# Designing a minibinder against ApaG

The target is the Co2+/Mg2+ efflux protein ApaG from a Myxococcales bacterium.

Target sequence: MSRRQHGILVTARAQYIPEQSDPAQHRWFFAYRVRILNQGHFPAKVLRRHWVISNGRGEVEEIEGEGVIGATPWLPPTAAFEYTSFCPLPTPNGMMRGGLSLVRDDGQEFQVEIPAFELVSSEELLQ

Starting binder: QEEENEKERKIIMRSLLKQAKSMLKYLEENGDDDVEEELRRLIEKAARAYELYENGDIDEEDVEKAFKEAIKVILKNYDKLKPLFKKFFQ

Here is the predicted structure of the unmutated complex.
Amino acid sequence: MSRRQHGILVTARAQYIPEQSDPAQHRWFFAYRVRILNQGHFPAKVLRRHWVISNGRGEVEEIEGEGVIGATPWLPPTAAFEYTSFCPLPTPNGMMRGGLSLVRDDGQEFQVEIPAFELVSSEELLQ
Amino acid sequence: QEEENEKERKIIMRSLLKQAKSMLKYLEENGDDDVEEELRRLIEKAARAYELYENGDIDEEDVEKAFKEAIKVILKNYDKLKPLFKKFFQ
Repeated sequence: MSRRQHGILVTARAQYIPEQSDPAQHRWFFAYRVRILNQGHFPAKVLRRHWVISNGRGEVEEIEGEGVIGATPWLPPTAAFEYTSFCPLPTPNGMMRGGLSLVRDDGQEFQVEIPAFELVSSEELLQ
Repeated sequence: QEEENEKERKIIMRSLLKQAKSMLKYLEENGDDDVEEELRRLIEKAARAYELYENGDIDEEDVEKAFKEAIKVILKNYDKLKPLFKKFFQ
């Protein structure tokens, strides 16, 4: 899924990782990949991330932190930053959504949304 | 398709290793209990396994097993290790 806001396009999707999972112990491990593309005319720096994670039982967990995977990437026009990170779930399915805080070179901060994407351990993800 | 699946699993394993090493560096500076020491040992084992895999000395299943052991410790002790997992893996 992707969303463009303030000239910033964000794409996010998940992949089930069976080799790092243990369903018999109620552990489903997912990787998710995020791509942040600056399609605007001005540079921006990624400052913070926010995630809302829900599982198959309707339980919700929130995460907020500085940067993305230990970085605060600087994105001039046309630049992209892509990373992979991870989400364990106690259920075979769930959902993530979130946001990024960024700043322009003039000090203006703004938020962009990361559209919701599903974490699914169905056999269809094993093809 | 197998070539593309292998490429993706390599990307995932490299990402696991990178983030595990960042967590390890943090633990070397700030952590000192028995669970953190076990995790440190398992991450070092996984990093060595990954090097052997890249050299062709062992297969992918051996690397995945090593990472699975480290992840199992994190998830078994998740109440204690959740802030670290959130910081470095999410």

However plausible, all structures and binding effects here are computed predictions, not measurements.

## Helices 1, 3 and 4 against the target

Would ordering Lys68 to Pro, Lys72 to Gly and Lys76 to Arg give a better binder than the starting design? The Lys68 backbone hydrogen-bonds to target Gln20, Lys72 grazes target Arg27, and Lys76 has no lasting contact.

No, the predicted binder is worse, and the start remains the running best. All three new residues only brush target Gln20, and helix 1 contacts rearrange. Proline lacks the backbone NH that a helix relies on and may distort helix 3, though its effect is not isolated.

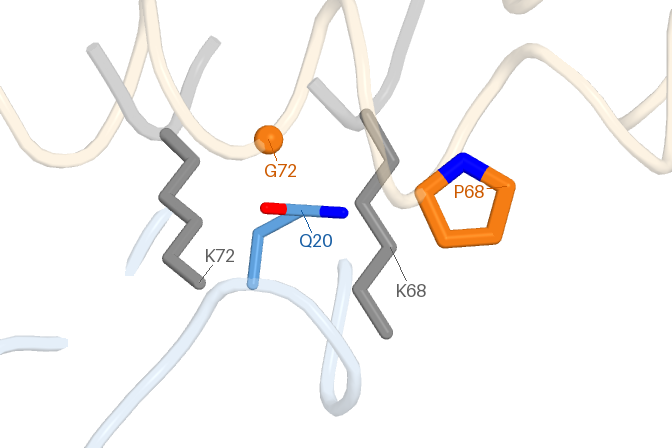
Lys68 to Pro and Lys72 to Gly near target Gln20, with the old binder overlaid on the new pose, old side chains gray, new ones orange and target residues blue. Dashes in these pictures mark polar contacts in a single prediction; the text follows the consensus of the predictions, so the two can differ.

Does combining Glu8 to Leu, Ser15 to Asp and Phe85 to Tyr compromise recognition? Glu8 skims target Gln15 and Arg33, Ser15 rests on target Thr84 and Phe86, and Phe85 lies against target Phe29 and Pro88.

Yes, predicted recognition is severely compromised, and the variant is dropped. It cannot be placed reliably on the target, so its contacts are unknown. Added charge or polarity at two packed positions may be responsible.

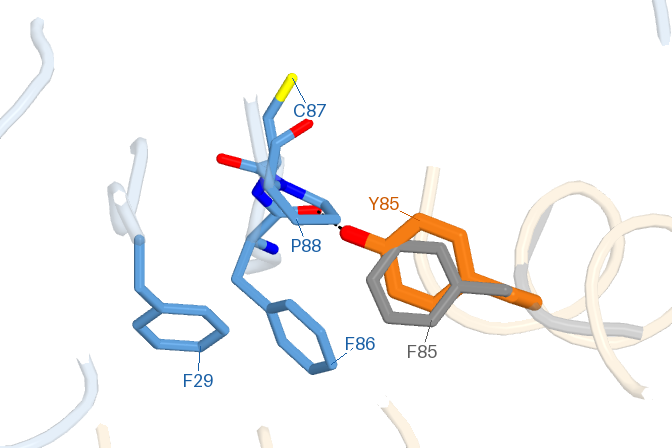
Phe85 to Tyr beside target Phe29, Phe86, Cys87 and Pro88.

Does Lys86 to His retain, exceed or fall short of the binding of the running best? Lys86 forms a salt bridge with target Glu61, contacts target Ile63, and hydrogen-bonds to the target's Arg49 and Glu62 backbone.

Its predicted binding exceeds it, and His86 is carried forward. Histidine keeps the backbone bond to target Arg49 and the Ile63 contact, and now hydrogen-bonds to Glu61. A compact ring may suit these polar and greasy neighbours while giving up less flexibility than lysine.

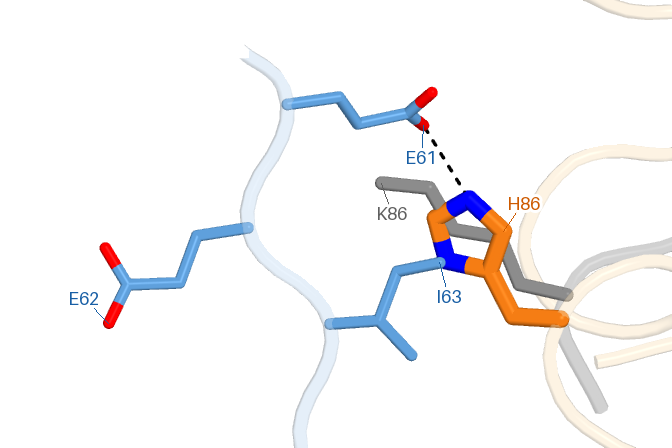
Lys86 to His beside target Glu61, Glu62 and Ile63.

Would Glu8 to Lys with Arg9 to Leu likely loosen the binder's hold? Glu8 lightly touches target Arg13 and Gln15, and Arg9 just reaches target Glu19.

Yes, the predicted hold is far weaker, and neither mutation is kept. No dependable binding arrangement emerges, and the faint original contacts do not explain so large a loss.

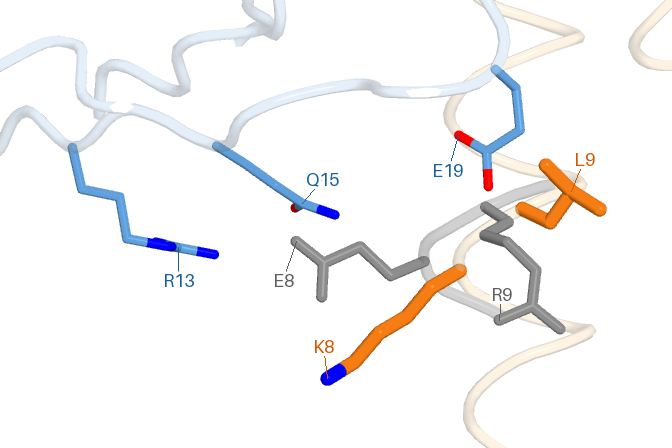
Glu8 to Lys and Arg9 to Leu, overlaid on the earlier pose, near target Arg13, Gln15 and Glu19.

Would ordering Met13 to Leu with Glu64 to Phe give a better binder? Met13 has no regular target partner, while Glu64 sits against the likewise negative target Glu19.

Yes, a better binder is predicted, and it becomes the running best. Phe64 lies against target Ile17, Glu19 and Gln20, its backbone bonding to Gln20, and binder Arg9 gains a salt bridge to target Glu19. Trading repulsion for packing plausibly helps, although Leu13, still off the interface, could contribute through the fold.

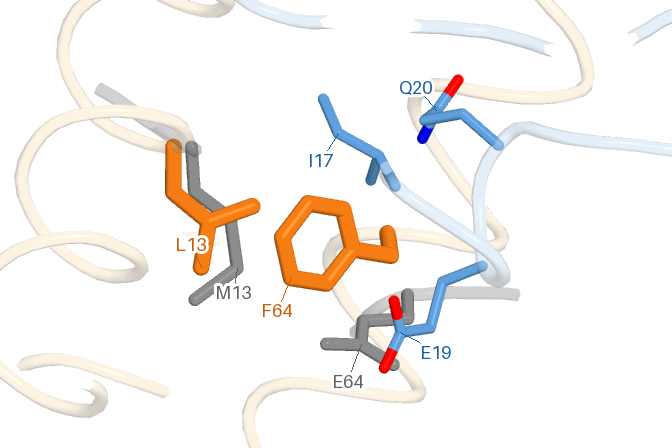
Glu64 to Phe and Met13 to Leu, with target Ile17, Glu19 and Gln20.

## The binder's tail and the hydrophobic contacts

Does Leu16 to Ala with Gln90 to Ala compromise recognition? Leu16 contacts target Phe86. Gln90 touches target Ile63, hydrogen-bonds to the target Phe86 backbone, and bonds through its own backbone to target Tyr32, Arg49, Trp51 and Ser85.

Yes, predicted recognition suffers greatly, and the running best stands. Ala16 still reaches target Phe86, but Ala90 keeps only the bonds to target Arg49 and Ser85. Alanine probably fills too little space at one or both sites.

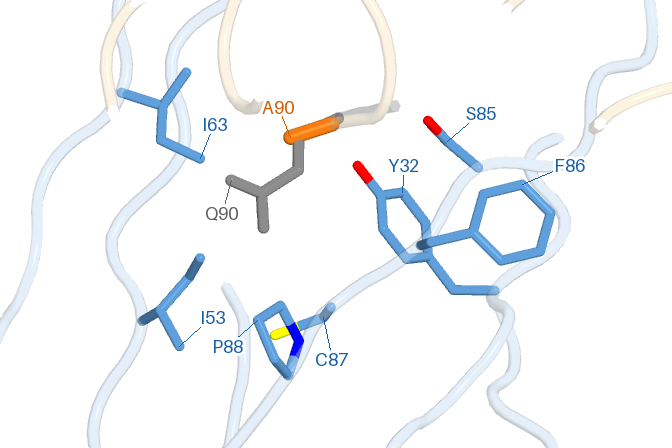
Gln90 to Ala among target residues including Tyr32, Ile63, Ser85 and Phe86.

Does a variant with Ile12 to Ala, Tyr78 to Trp and Gln90 to Ile retain, exceed or fall short of the running best's binding? Ile12 contacts target Ile17, Ala31 and Phe86, Tyr78 hydrogen-bonds to target Glu61, and Gln90 makes the network just described.

It exceeds it in predicted binding, and all three mutations are carried forward. The binder shifts, setting Ala12 on target Thr84, Trp78 on target Pro88, and Ile90 on target Ile53 and Ile63. Binder Glu8 gains a salt bridge to target Arg33, and binder Ile11 meets target Glu82 and Tyr83. The new packing may outweigh the lost hydrogen bonds, but no single mutation can take the credit.

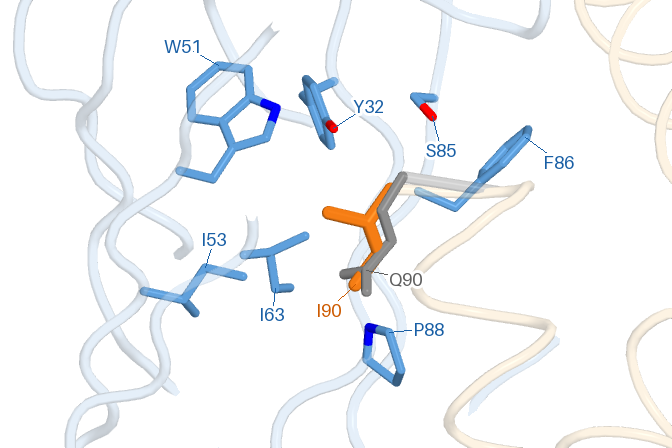
Gln90 to Ile among target residues including Trp51, Ile53 and Ile63.

Would Phe89 to Val likely weaken the hold? Phe89 leans on target Phe86, and its backbone hydrogen-bonds to target Ser85 and Phe86.

Unlikely; the predicted hold is about the same, and Phe89 stays. Valine loses the backbone bond to target Phe86 but still touches that residue and bonds to target Ser85, suggesting that the aromatic ring is dispensable.

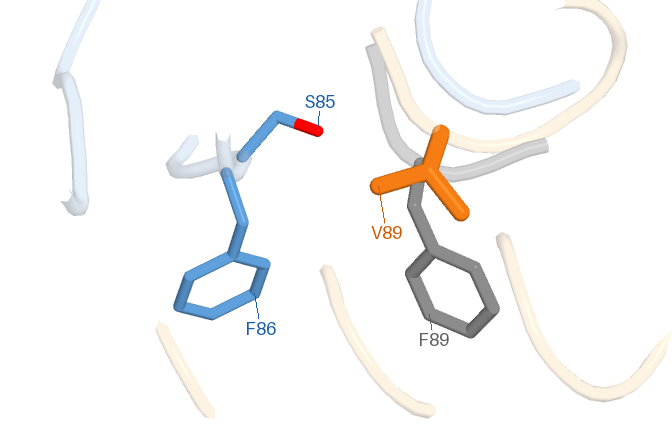
Phe89 to Val beside target Ser85 and Phe86.

Would ordering Ile71 to Leu give a better binder? Ile71, in helix 3, rests against target Phe29.

No, a worse binder is predicted, so Ile71 remains. Leucine reaches target Phe29 and Gln20, but binder Lys68 loses its salt bridge to target Glu19 and its bond to Gln20, and binder Lys72 also leaves Gln20. Different branching may nudge helix 3 out of position.

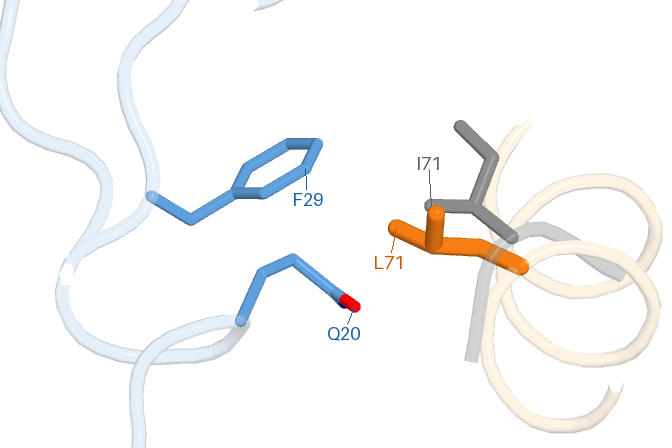
Ile71 to Leu beside target Gln20 and Phe29.

Does Leu24 to Ala with Phe89 to Val compromise recognition? Leu24 makes no persistent target contact, while Phe89 engages target Ser85 and Phe86.

Yes, predicted recognition is poorer, and the pair is dropped. Ala24 stays off the interface, and Val89 behaves as before. Since Val89 alone is neutral, suspicion falls on Ala24, by itself or in combination, perhaps through looser packing within the binder.

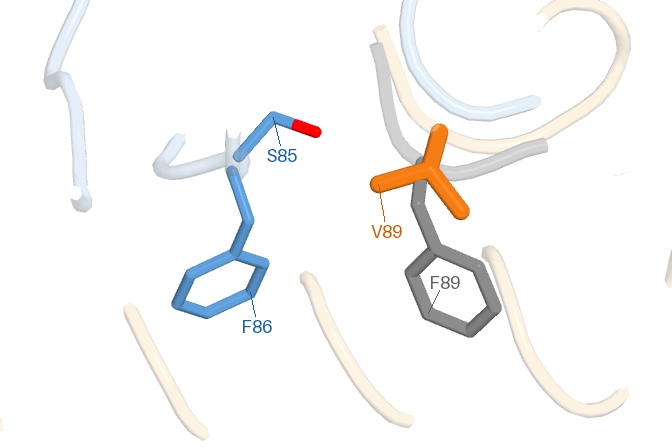
Phe89 to Val in this paired variant, with target Ser85 and Phe86.

## Helix 1 at target Thr84 and the surrounding contacts

Does Ser15 to Asp retain, exceed or fall short of the running best's binding? Ser15 nestles against target Thr84 and hydrogen-bonds to its backbone.

Its predicted binding falls far short, and Ser15 stays. Aspartate keeps both contacts, but binder Ile11 loses target Glu82 and Tyr83, and binder Lys18 loses target Ile69. A larger, charged group is probably costly to bury against this strand. That could also account for the second round's loss.

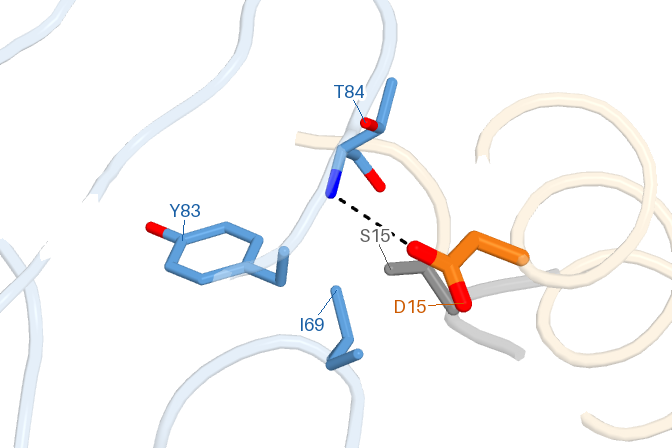
Ser15 to Asp beside target Ile69, Tyr83 and Thr84.

Would Glu4 to Val, Lys18 to Arg and Lys72 to Arg likely compromise the hold? Glu4 grazes target Arg33, Lys18 lies on target Ile69, and Lys72 on target Gln20.

Unlikely; the predicted hold hardly changes, and the running best stands. Arg18 keeps target Ile69, Arg72 only brushes target Gln20, and Val4 has no lasting partner. Both arginines preserve a long, positive side chain, which may explain the tolerance.

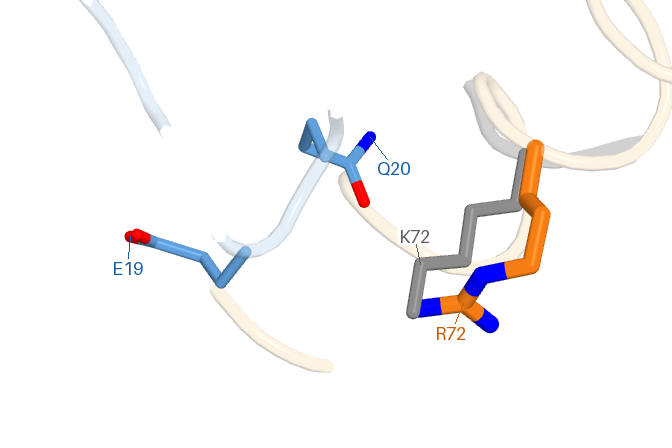
Lys72 to Arg near target Glu19 and Gln20.

Would ordering Ser15 to Pro, Gln19 to Ala and Ser22 to Lys give a better binder? Ser15 and Gln19 both hydrogen-bond to the target Thr84 backbone. Gln19 also bonds to target Ser85 and contacts target Ile69, while Ser22 skims target Ile69 and Gly70.

No, the predicted binder is far worse and is set aside. Pro15 moves to target Phe81 and Tyr83, Ala19 keeps only target Ile69, and Lys22 bonds to the target Gly70 backbone. Lost hydrogen bonds to the strand and a proline within helix 1 are both plausible causes.

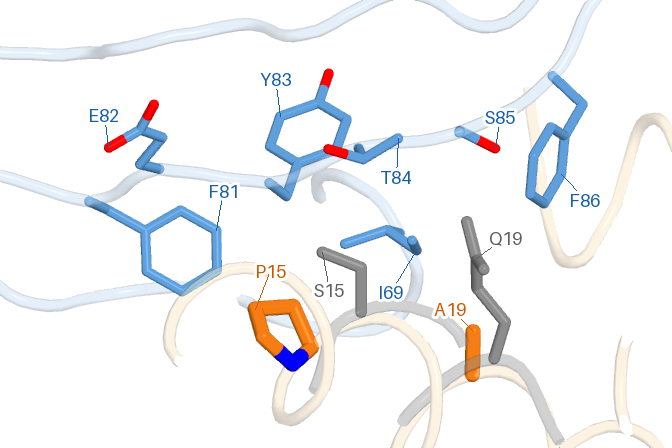
Ser15 to Pro and Gln19 to Ala beside target Ile69 and Phe81 through Phe86.

Does combining Glu8 to Asp, Lys82 to Asn and Phe85 to Trp compromise recognition? Glu8 and Lys82 form salt bridges with target Arg33 and Glu61 respectively, and Phe85 sits among target Phe29, Phe86 and Pro88.

Yes, predicted recognition drops sharply, and none is kept. Asp8 and Trp85 retain their partners, but Asn82 loses the salt bridge and binder Phe89 stops packing against target Phe86. The missing charge pair or crowding by tryptophan may be to blame; this round cannot separate the mutations.

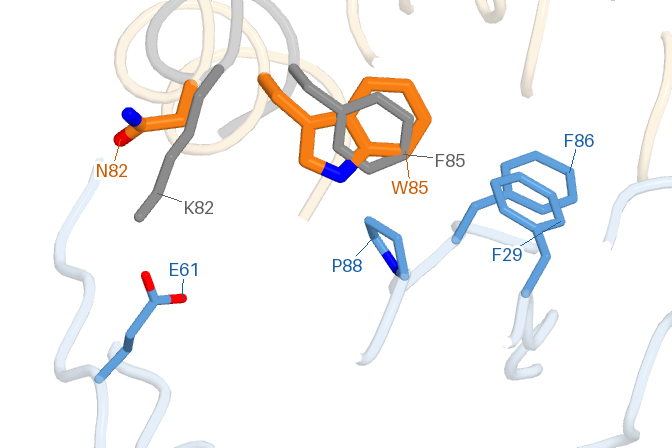
Phe85 to Trp and Lys82 to Asn with target Phe29, Glu61, Phe86 and Pro88.

Does Lys68 to Gly with Lys76 to Asp retain, exceed or fall short of the running best's binding? Lys68 forms a salt bridge with target Glu19, and both touches and hydrogen-bonds to target Gln20. Lys76 has no regular partner.

It roughly retains the predicted binding, so the running best is unchanged. Gly68 keeps only the backbone bond to target Gln20, while Asp76 gains a salt bridge to target Arg27. One charge pair may make up for the other.

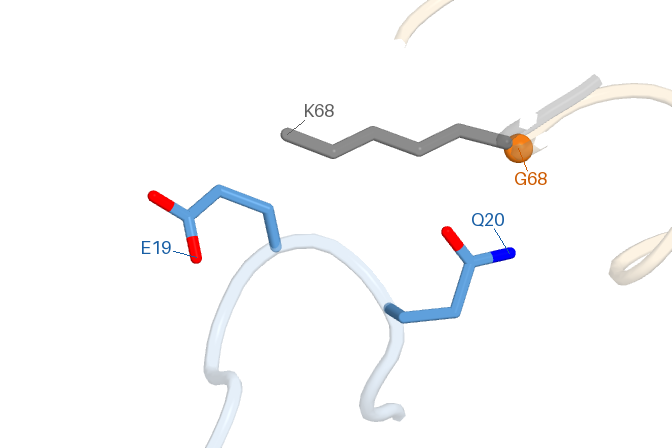
Lys68 to Gly beside target Glu19 and Gln20.

Would Lys18 to Gly likely loosen the hold? Lys18 lies against target Ile69.

Unlikely; the predicted hold is much the same, and Lys18 stays. Glycine only grazes target Ile69 and Gly70, but binder Ser15 now reaches Ile69 and binder His86 regains a hydrogen bond to target Glu61. The lysine contact appears replaceable.

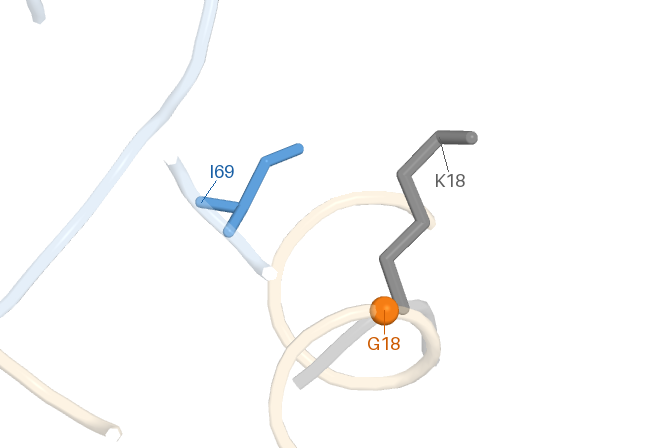
Lys18 to Gly beside target Ile69.

Would ordering Ser15 to Leu, Leu75 to Gln and Ile90 to Gln give a better binder? Ser15 bonds to target Thr84, Leu75 contacts target Arg27, Phe29 and Pro88, and Ile90 rests on target Ile53 and Ile63, its backbone bonding to target Arg49.

No, the predicted binder is far worse and is dropped. It has no trustworthy placement on the target. Leucine may be too bulky at position 15, and the glutamines may weaken hydrophobic contacts, but their shares are unknown.

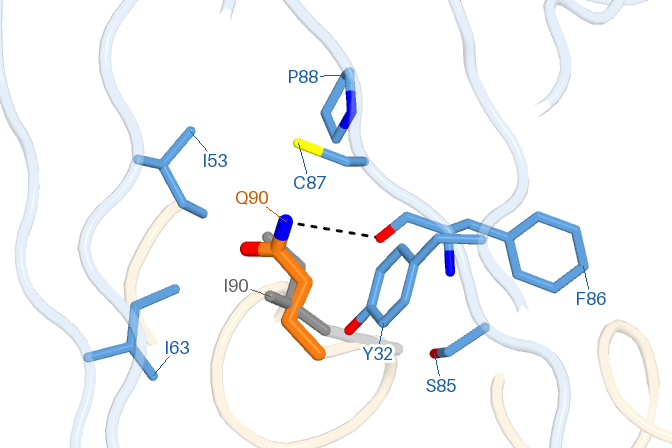
Ile90 to Gln among target residues including Ile53, Ile63 and Phe86.

## The whole interface

The overall best comes from the seventh round and is predicted to bind far better than the start, with a confidently modelled interface. It carries Ile12 to Ala, Met13 to Leu, Glu64 to Phe, Tyr78 to Trp, Lys86 to His and Gln90 to Ile.

Final binder: QEEENEKERKIALRSLLKQAKSMLKYLEENGDDDVEEELRRLIEKAARAYELYENGDIDEEDVFKAFKEAIKVILKNWDKLKPLFHKFFI

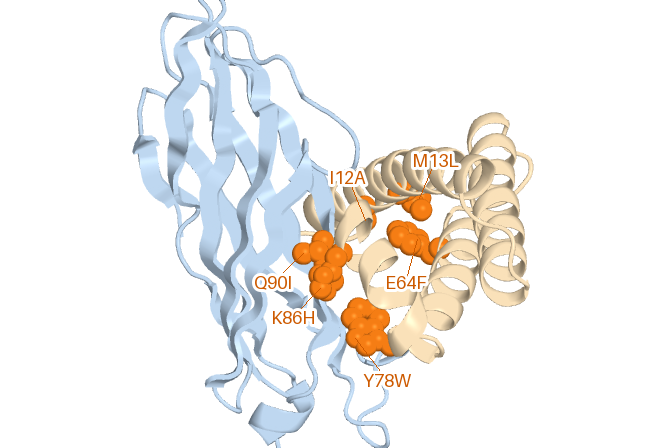
The final complex, with the target pale blue, the binder pale orange and side chains that differ from the start as orange spheres.

Along the target strand from Glu82 to Phe86, the predictions favor small, uncharged serine at binder position 15. Binder Gln19 and the Phe89 backbone add hydrogen bonds, while binder Ile11, Ala12 and Leu16 supply packing.

Over target Phe29, Phe86 and Pro88, they favor a hydrophobic cluster of binder Ile71, Leu75, Trp78 and Phe85, with binder Ile90 covering target Ile53 and Ile63. Histidine at binder position 86 is the only gain traced to a single mutation. The favored design also pairs binder Glu8 with target Arg33 and binder Lys82 with target Glu61, and has no acid at position 64 to repel target Glu19.

Binder positions 18 and 89 tolerate the substitutions tried. The predictions argue against aspartate at 15 and leucine at 71. Less directly, since these come in combinations, they argue against proline within the contact helices, bulk at 15, larger rings at 85, and alanine at 24 or 90.